Student: What is the target, and where does the binder sit?

Tutor: It is a bacterial biotin carboxyl carrier protein, part of acetyl-CoA carboxylase. The site combines its N-terminal helix and the following strand with a second strand much later in the chain.

Student: Here is the target sequence: MELKDILNLIDRFEQSASVSMTIKLGDDELSLKKAEAYAPKTETIVAPQPAPAAAAPAVQSAVPADDQTSTPVRGDTINAPLVGTFYHAASPDDPPYVTVGQSVKKNETIGLIEAMKMMSEVPAPFDCVIEEILVDNGQLAAYDEPLMRVRKL

And the starting design, a 72-residue minibinder: PPPPPAARRRRRRLMRRARRLARELRPALAARLRARGRPDDFGNMQIGYNPEEGYAFLVVDYDGILIEIRLR

Here is the predicted structure of the unmutated complex.
């Protein structure tokens, strides 16, 4: 499979009046669809109505550090690119992708989201250090929900 | 129970192909957006694996076009 062929097909598709195209390249497959035929892709969440309401915990903070009035999720985060079940490792027998305190490079896999019988890797959007993992292993994550708090490097 | 060793090896091979393709494709698409005077930050490419159908996939929304590549 050659990158130049993929790019040429994308360019021809953009200039064409077609709204969808599927091409087989050996055993591989390329599918292109224009937004006008598929308009709500990024904003449409298939509505199994997960209750997105997290109950705000009524918790008195007794932390003695300089955190008496701080909001907990300010700063850089790595957010879920799609709704699904978040996993810290590729399988129950594998070590987690990252741990708190670990440095990761841009595009390094930090976790996995399973949705609709598919498993998608979550890449780090920039070089960072993992400060806190906000979503537990095996928990549902909403679209754009913070998965981890990080410190950008 | 963990998947059979042969299935793990196939998944790893296909995932390596998908990652390599994404690493090559992202800068090429970004350059095309810059040439059109558009922002070249078009978001993340989604890479994953479908174990029931046995393919790796790469999905990206490029300037209003949904691109999906499946590797078998």
């Amino acid at each position: 499979m050659e990158l130049k062929d993929i790019l040429n097909l994308i360019d021809r598709f953009e200039q064409s009046a077609s709204v969808s195209m599927t091409i087989k390249l050996g055993d591989d497959e390329l599918s292109l669809k224009k937004a006008e035929a598929y308009a709500p892709k990024t904003e449409t969440i298939v509505a199994p109505q997960p209750a997105p309401a997290a109950a705000a915990p009524a918790v008195q903070s007794a932390v003695p550090a300089d955190d008496q009035t701080s909001t907990p999720v300010r700063g850089d985060t790595i957010n879920a690119p799609l709704v699904g079940t978040f996993y810290h490792a590729a399988s129950p027998d594998d070590p987690p992708y990252v741990t708190v305190g670990q440095s990761v490079k841009k595009n390094e896999t930090i976790g996995l989201i399973e949705a609709m019988k598919m498993m998608s890797e979550v890449p780090a959007p920039f070089d960072c250090v993992i400060e806190e993992i906000l979503v537990d292993n095996g928990q549902l994550a909403a679209y754009d929900e913070p998965l981890m708090r990080v410190r950008k490097l | 129970p963990p998947p059979p060793p042969a299935a793990r090896r196939r998944r790893r091979r296909l995932m390596r192909r998908a990652r390599r393709l994404a690493r090559e494709l992202r800068p090429a698409l970004a350059a095309r957006l810059r040439a059109r005077g558009r922002p070249d930050d078009f978001g993340n490419m989604q890479i994953g694996y479908n174990p029931e159908e046995g393919y790796a996939f790469l999905v990206v929304d490029y300037d209003g076009i949904l691109i999906e590549i499946r590797l078998r």

How are replacements in the binder judged?

Tutor: Each variant is compared with the baseline, the best design so far. Both the structures and the effects at their interface are computed, not measured.

Student: What do A28Q and I65V do together?

Tutor: They are predicted to be neutral. Position 28, in the binder's helix, rests against target L7 either way. In the binder's third strand, the smaller valine keeps target F13 and L32 but loses E14, while binder F57 gains target S120. Keeping the hydrophobic partners may be enough.

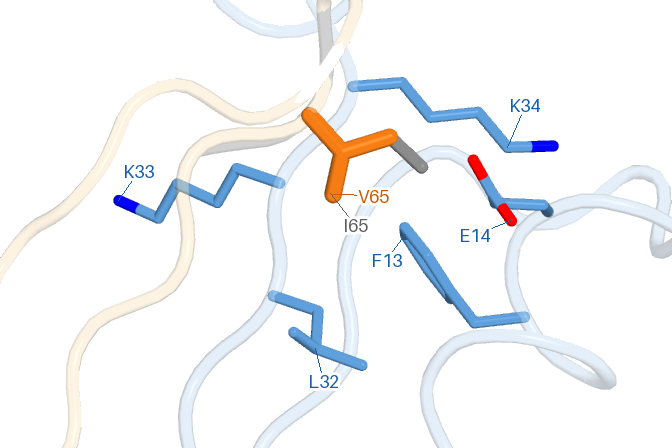
I65V is shown near target F13, E14 and L32, with the old side chain gray, the new one orange and target residues blue. Each close-up shows one of several predicted models, with close polar atoms joined by dashes; only those that persist from model to model count as bonds in the text.

Student: What about P51M?

Tutor: This replacement is predicted to be beneficial and enters the baseline. The loop proline only grazes target K117. Methionine lies against target E114, K117, M118 and M119 and forms a backbone hydrogen bond with K117. Its longer side chain and its backbone NH, which proline lacks, probably both help.

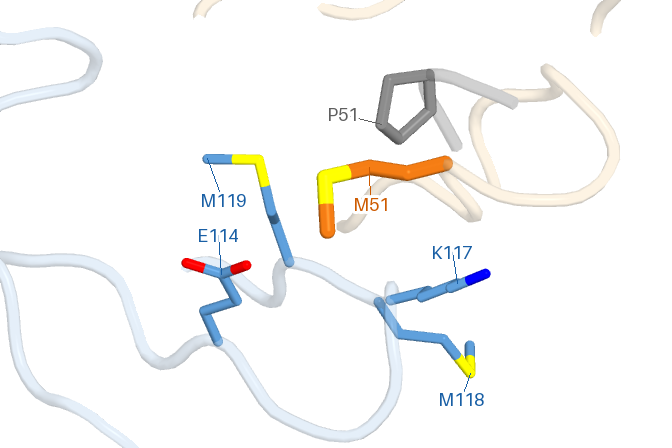
P51M is shown with target E114, K117, M118 and M119.

Student: And P27A with G43D?

Tutor: The prediction is beneficial, so both carry forward. Neither position steadily touches the target before or after, and binder L25 loses contact with target L7, so contacts don't explain the gain. Removing a helix proline might steady the fold, but that cannot be separated from the loop replacement G43D.

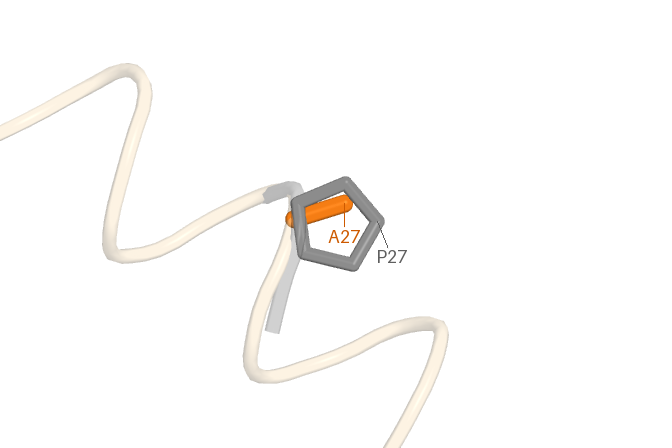
P27A is shown with no target residue near enough to draw.

Student: How do I47M, Y49R and R70L fare?

Tutor: They are predicted to be strongly deleterious. These strand positions keep their backbone hydrogen bonds to target E121, M119 and E29, respectively, and methionine even adds packing against E121. The contacts leave the loss unexplained, and no single replacement can be blamed.

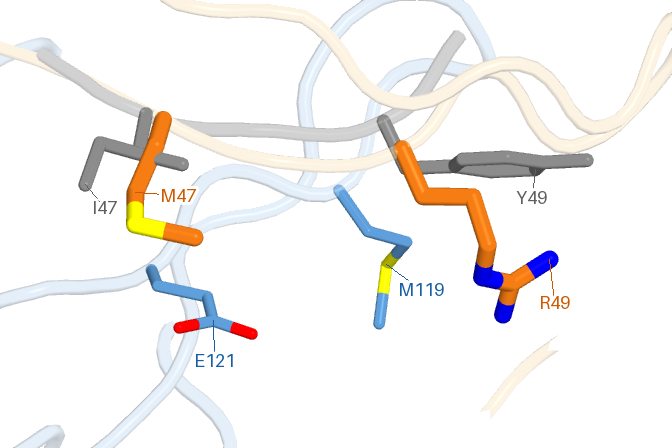
I47M and Y49R appear beside target M119 and E121.

Student: What happens with R12Y and I47Y?

Tutor: A strongly deleterious effect is predicted. In the binder's helix, position 12 trades a salt bridge with target D94 for packing against A90. Binder Y47 keeps the backbone bond to target E121 and packs against it, but binder R72 loses its hydrogen bond to target D28. The lost polar contacts or the added bulk could be responsible.

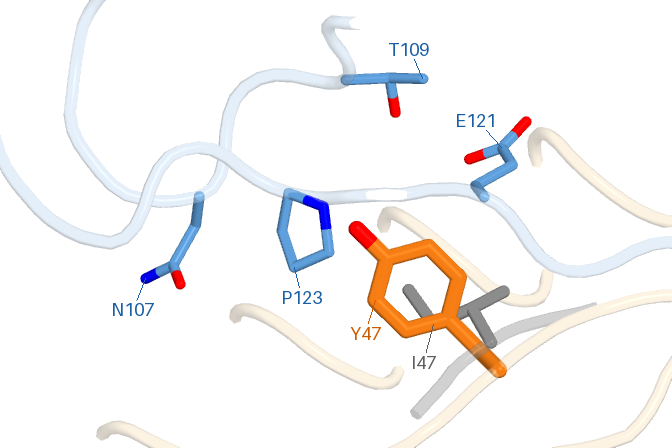
I47Y is shown among target N107, T109, E121 and P123.

Student: And N50S with E52K?

Tutor: That pair is predicted to be deleterious. At the end of the binder's first strand, asparagine packs against target M118, which the shorter serine hardly reaches. Loop position 52 still touches target K117, but now puts one positive charge beside another. Either change could hurt.

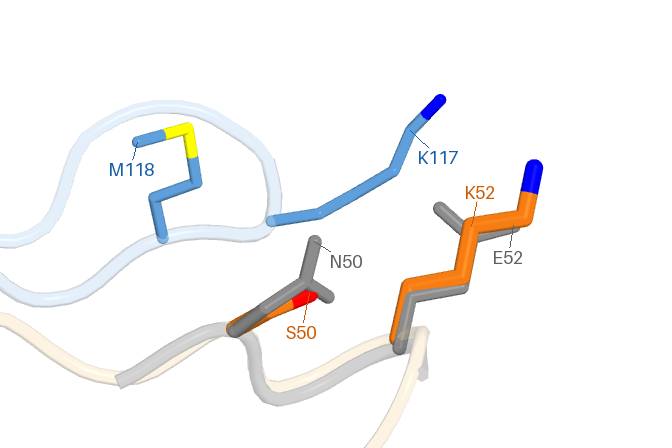
N50S and E52K appear with target K117 and M118.

Student: What does M15I do?

Tutor: It is predicted to be deleterious. Methionine extends from the binder's helix to lie against target E121, whereas isoleucine only brushes it. The branched side chain probably lacks the reach.

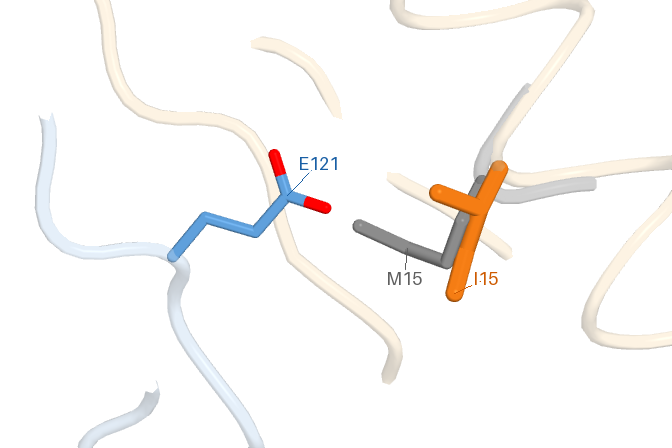
M15I is shown beside target E121.

Student: How about L66Y and I67L?

Tutor: The predicted effect is neutral. In the binder's third strand, position 66 keeps its backbone bond to target K33. Leucine at 67 retains target I10 and L32 and adds L30, suggesting that this hydrophobic patch accepts either isomer.

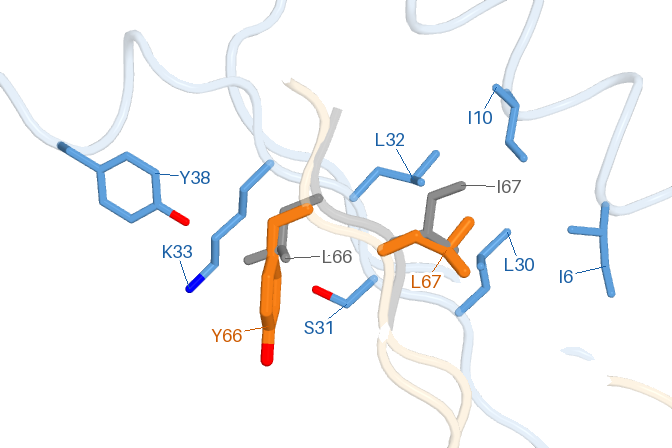
I67L and L66Y appear with target I10, L30, L32, K33 and Y38.

Student: And L21F with E24K?

Tutor: These helix replacements are predicted to be neutral. Phenylalanine keeps target I6 and adds L3, while position 24 largely lets go of L3. Binder D43 also gains a salt bridge with target K106. The gains and the loss may cancel.

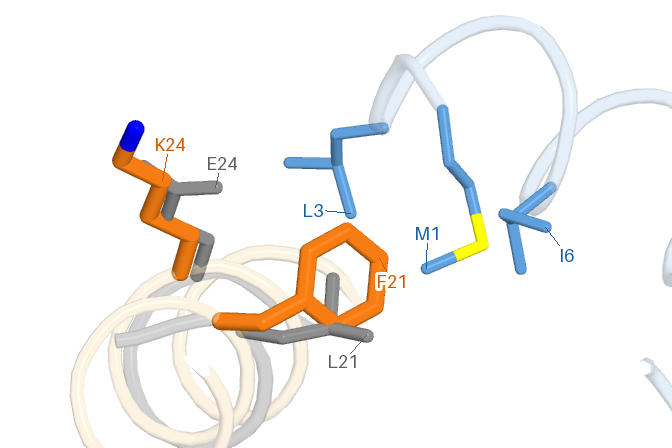
L21F and E24K are shown near target M1, L3 and I6.

Student: What comes of R19K and E68P?

Tutor: The variant is predicted to be strongly deleterious. Lysine preserves the helix's salt bridge to target E121. Proline packs against target S31 and keeps a backbone bond to it, but has no NH to donate and may distort the binder's third strand. Consistent with that, neighbouring I69 loses target I6. A new salt bridge from binder D43 to target K106 does not compensate.

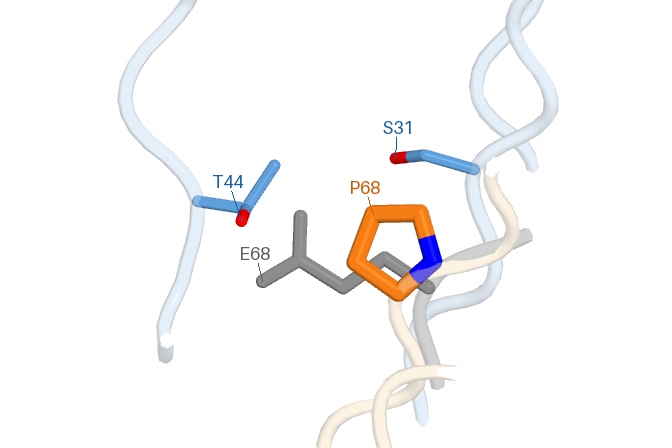
E68P appears with target S31 and T44.

Student: What about F42L, Q46R and Y49W?

Tutor: Together they are predicted to be beneficial, and all join the baseline. Loop position 42 gives up faint contacts with target K106 and N107. In the binder's first strand, R46 now just reaches target S120, and W49 keeps the backbone bond to target M119. These small shifts neither explain the gain nor show which replacement supplies it.

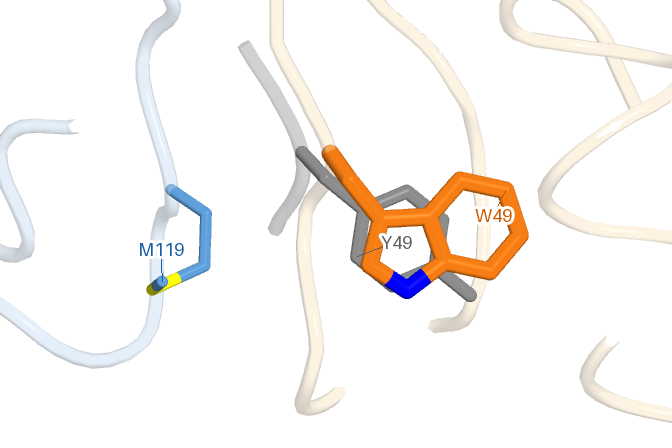
Y49W is shown beside target M119.

Student: And E24R alone?

Tutor: It is predicted to be neutral. Glutamate on the binder's helix rests against target L3 and arginine only skims it, so that contact seems to matter little.

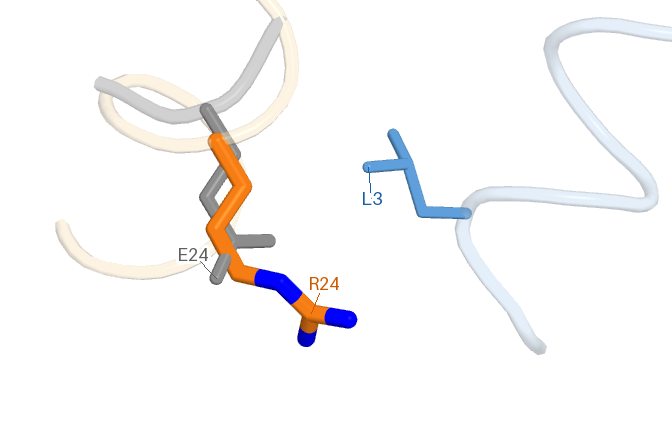
E24R appears next to target L3.

Student: What does R36K do?

Tutor: Here too the prediction is neutral. Either side chain forms a salt bridge from the helix to target E14, suggesting that a positive charge suffices.

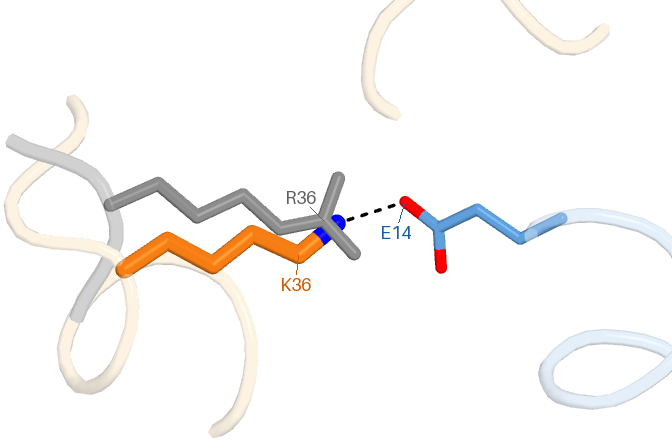
R36K is shown with target E14.

Student: What if E24R comes with L29A?

Tutor: That combination is predicted to be deleterious. Position 24 still packs against target L3, but alanine loses leucine's light touch on target L7 and I10. Binder A28, I47 and I69 also lose packing against target L7, E121 and I6, respectively. Since E24R alone is neutral, L29A is the likely cause, perhaps because leucine braces the surrounding helix interface.

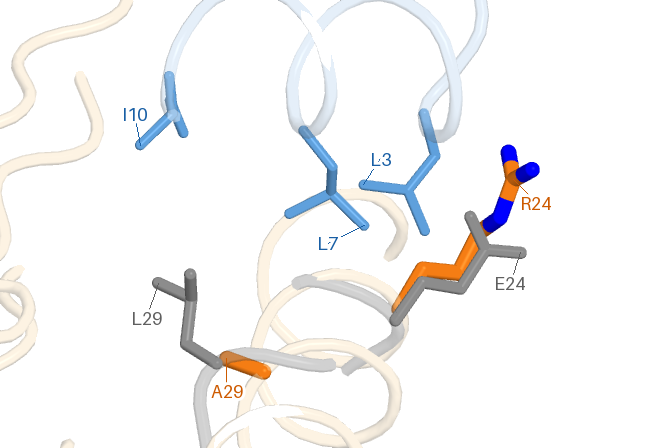
E24R and L29A appear with target L3, L7 and I10.

Student: And L29E with L66I?

Tutor: A deleterious effect is predicted. Glutamate loses the contact with target L7 and I10, hydrophobic neighbours that probably disfavor a charge. Isoleucine keeps the backbone bond to target K33 but loses Y38. Binder R32 and I69 also stop packing against target L7 and I6, respectively. Either replacement may contribute.

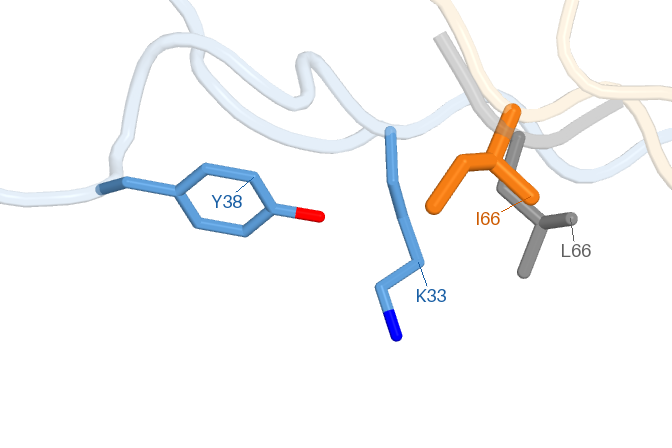
L66I is shown near target K33 and Y38.

Student: How do R19P, L25E and D61A fare?

Tutor: They are predicted to be strongly deleterious, and the binder cannot be placed reliably, so its new contacts are unknown. In the baseline, R19 forms a salt bridge with target E121, L25 touches target L3, and D61, in the second strand, has no stable target partner. A helix-breaking proline and a charge facing hydrophobic surface are both plausible causes.

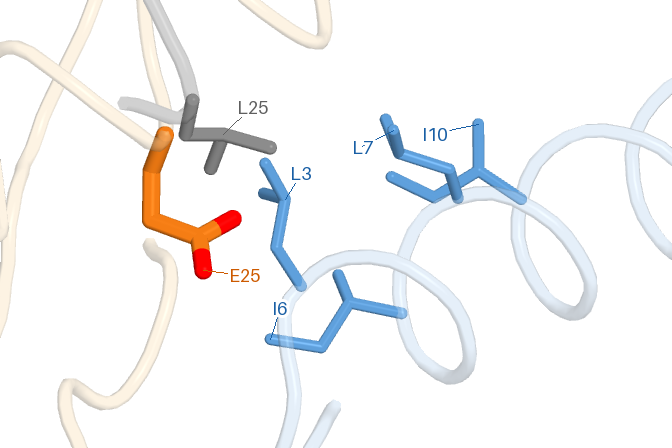
L25E is overlaid on the earlier design's pose, with target L3, I6, L7 and I10.

Student: What about R19K, L29F and R32M?

Tutor: This set of helix replacements is predicted to be deleterious. Lysine keeps the bridge to target E121, and phenylalanine packs more fully against target L7 and I10. Methionine, however, loses both the packing against L7 and the salt bridge to target D11. Binder I47, I69 and R72 also shed contacts with target E121, M1 and D28, respectively. The missing bridge or crowding by phenylalanine could account for it.

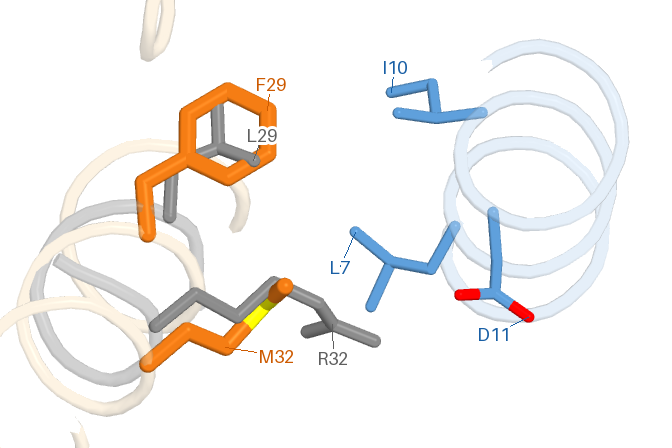
L29F and R32M appear with target L7, I10 and D11.

Student: Which design is best overall?

Tutor: The one carrying P27A, F42L, G43D, Q46R, Y49W and P51M, which together are predicted to be strongly beneficial relative to the start, with a confidently modelled interface: PPPPPAARRRRRRLMRRARRLARELRAALAARLRARGRPDDLDNMRIGWNMEEGYAFLVVDYDGILIEIRLR

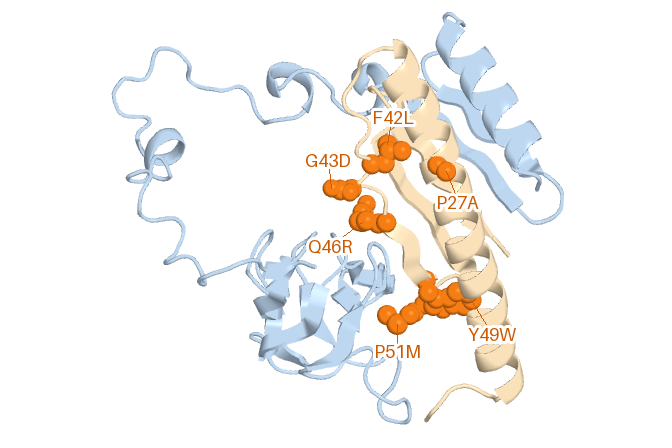
The whole final complex shows the target pale blue, the binder pale orange and side chains that differ from the start as orange spheres.

Student: So what does this target want from a binder?

Tutor: The predictions favor backbone pairing along both target strands: binder 47, 49 and 51 with target E121, M119 and K117, and binder 64, 66, 68 and 70 with target A35, K33, S31 and E29. Methionine at 51 is the one isolated gain, and methionine also suits 15.

They also favor hydrophobic side chains at binder 21, 25, 65, 67 and 69 against the target's N-terminal helix, with leucine at 29. Positive charges at binder 12, 17, 19, 32 and 36 meet target D94, D28, E121, D11 and E14.

They disfavor shortening 15 or 29. Less certainly, because these replacements come in groups, they disfavor proline at 19 or 68, negative charge at 25 or 29, positive charge beside target K117, replacing binder I47, and giving up the helix's salt bridges.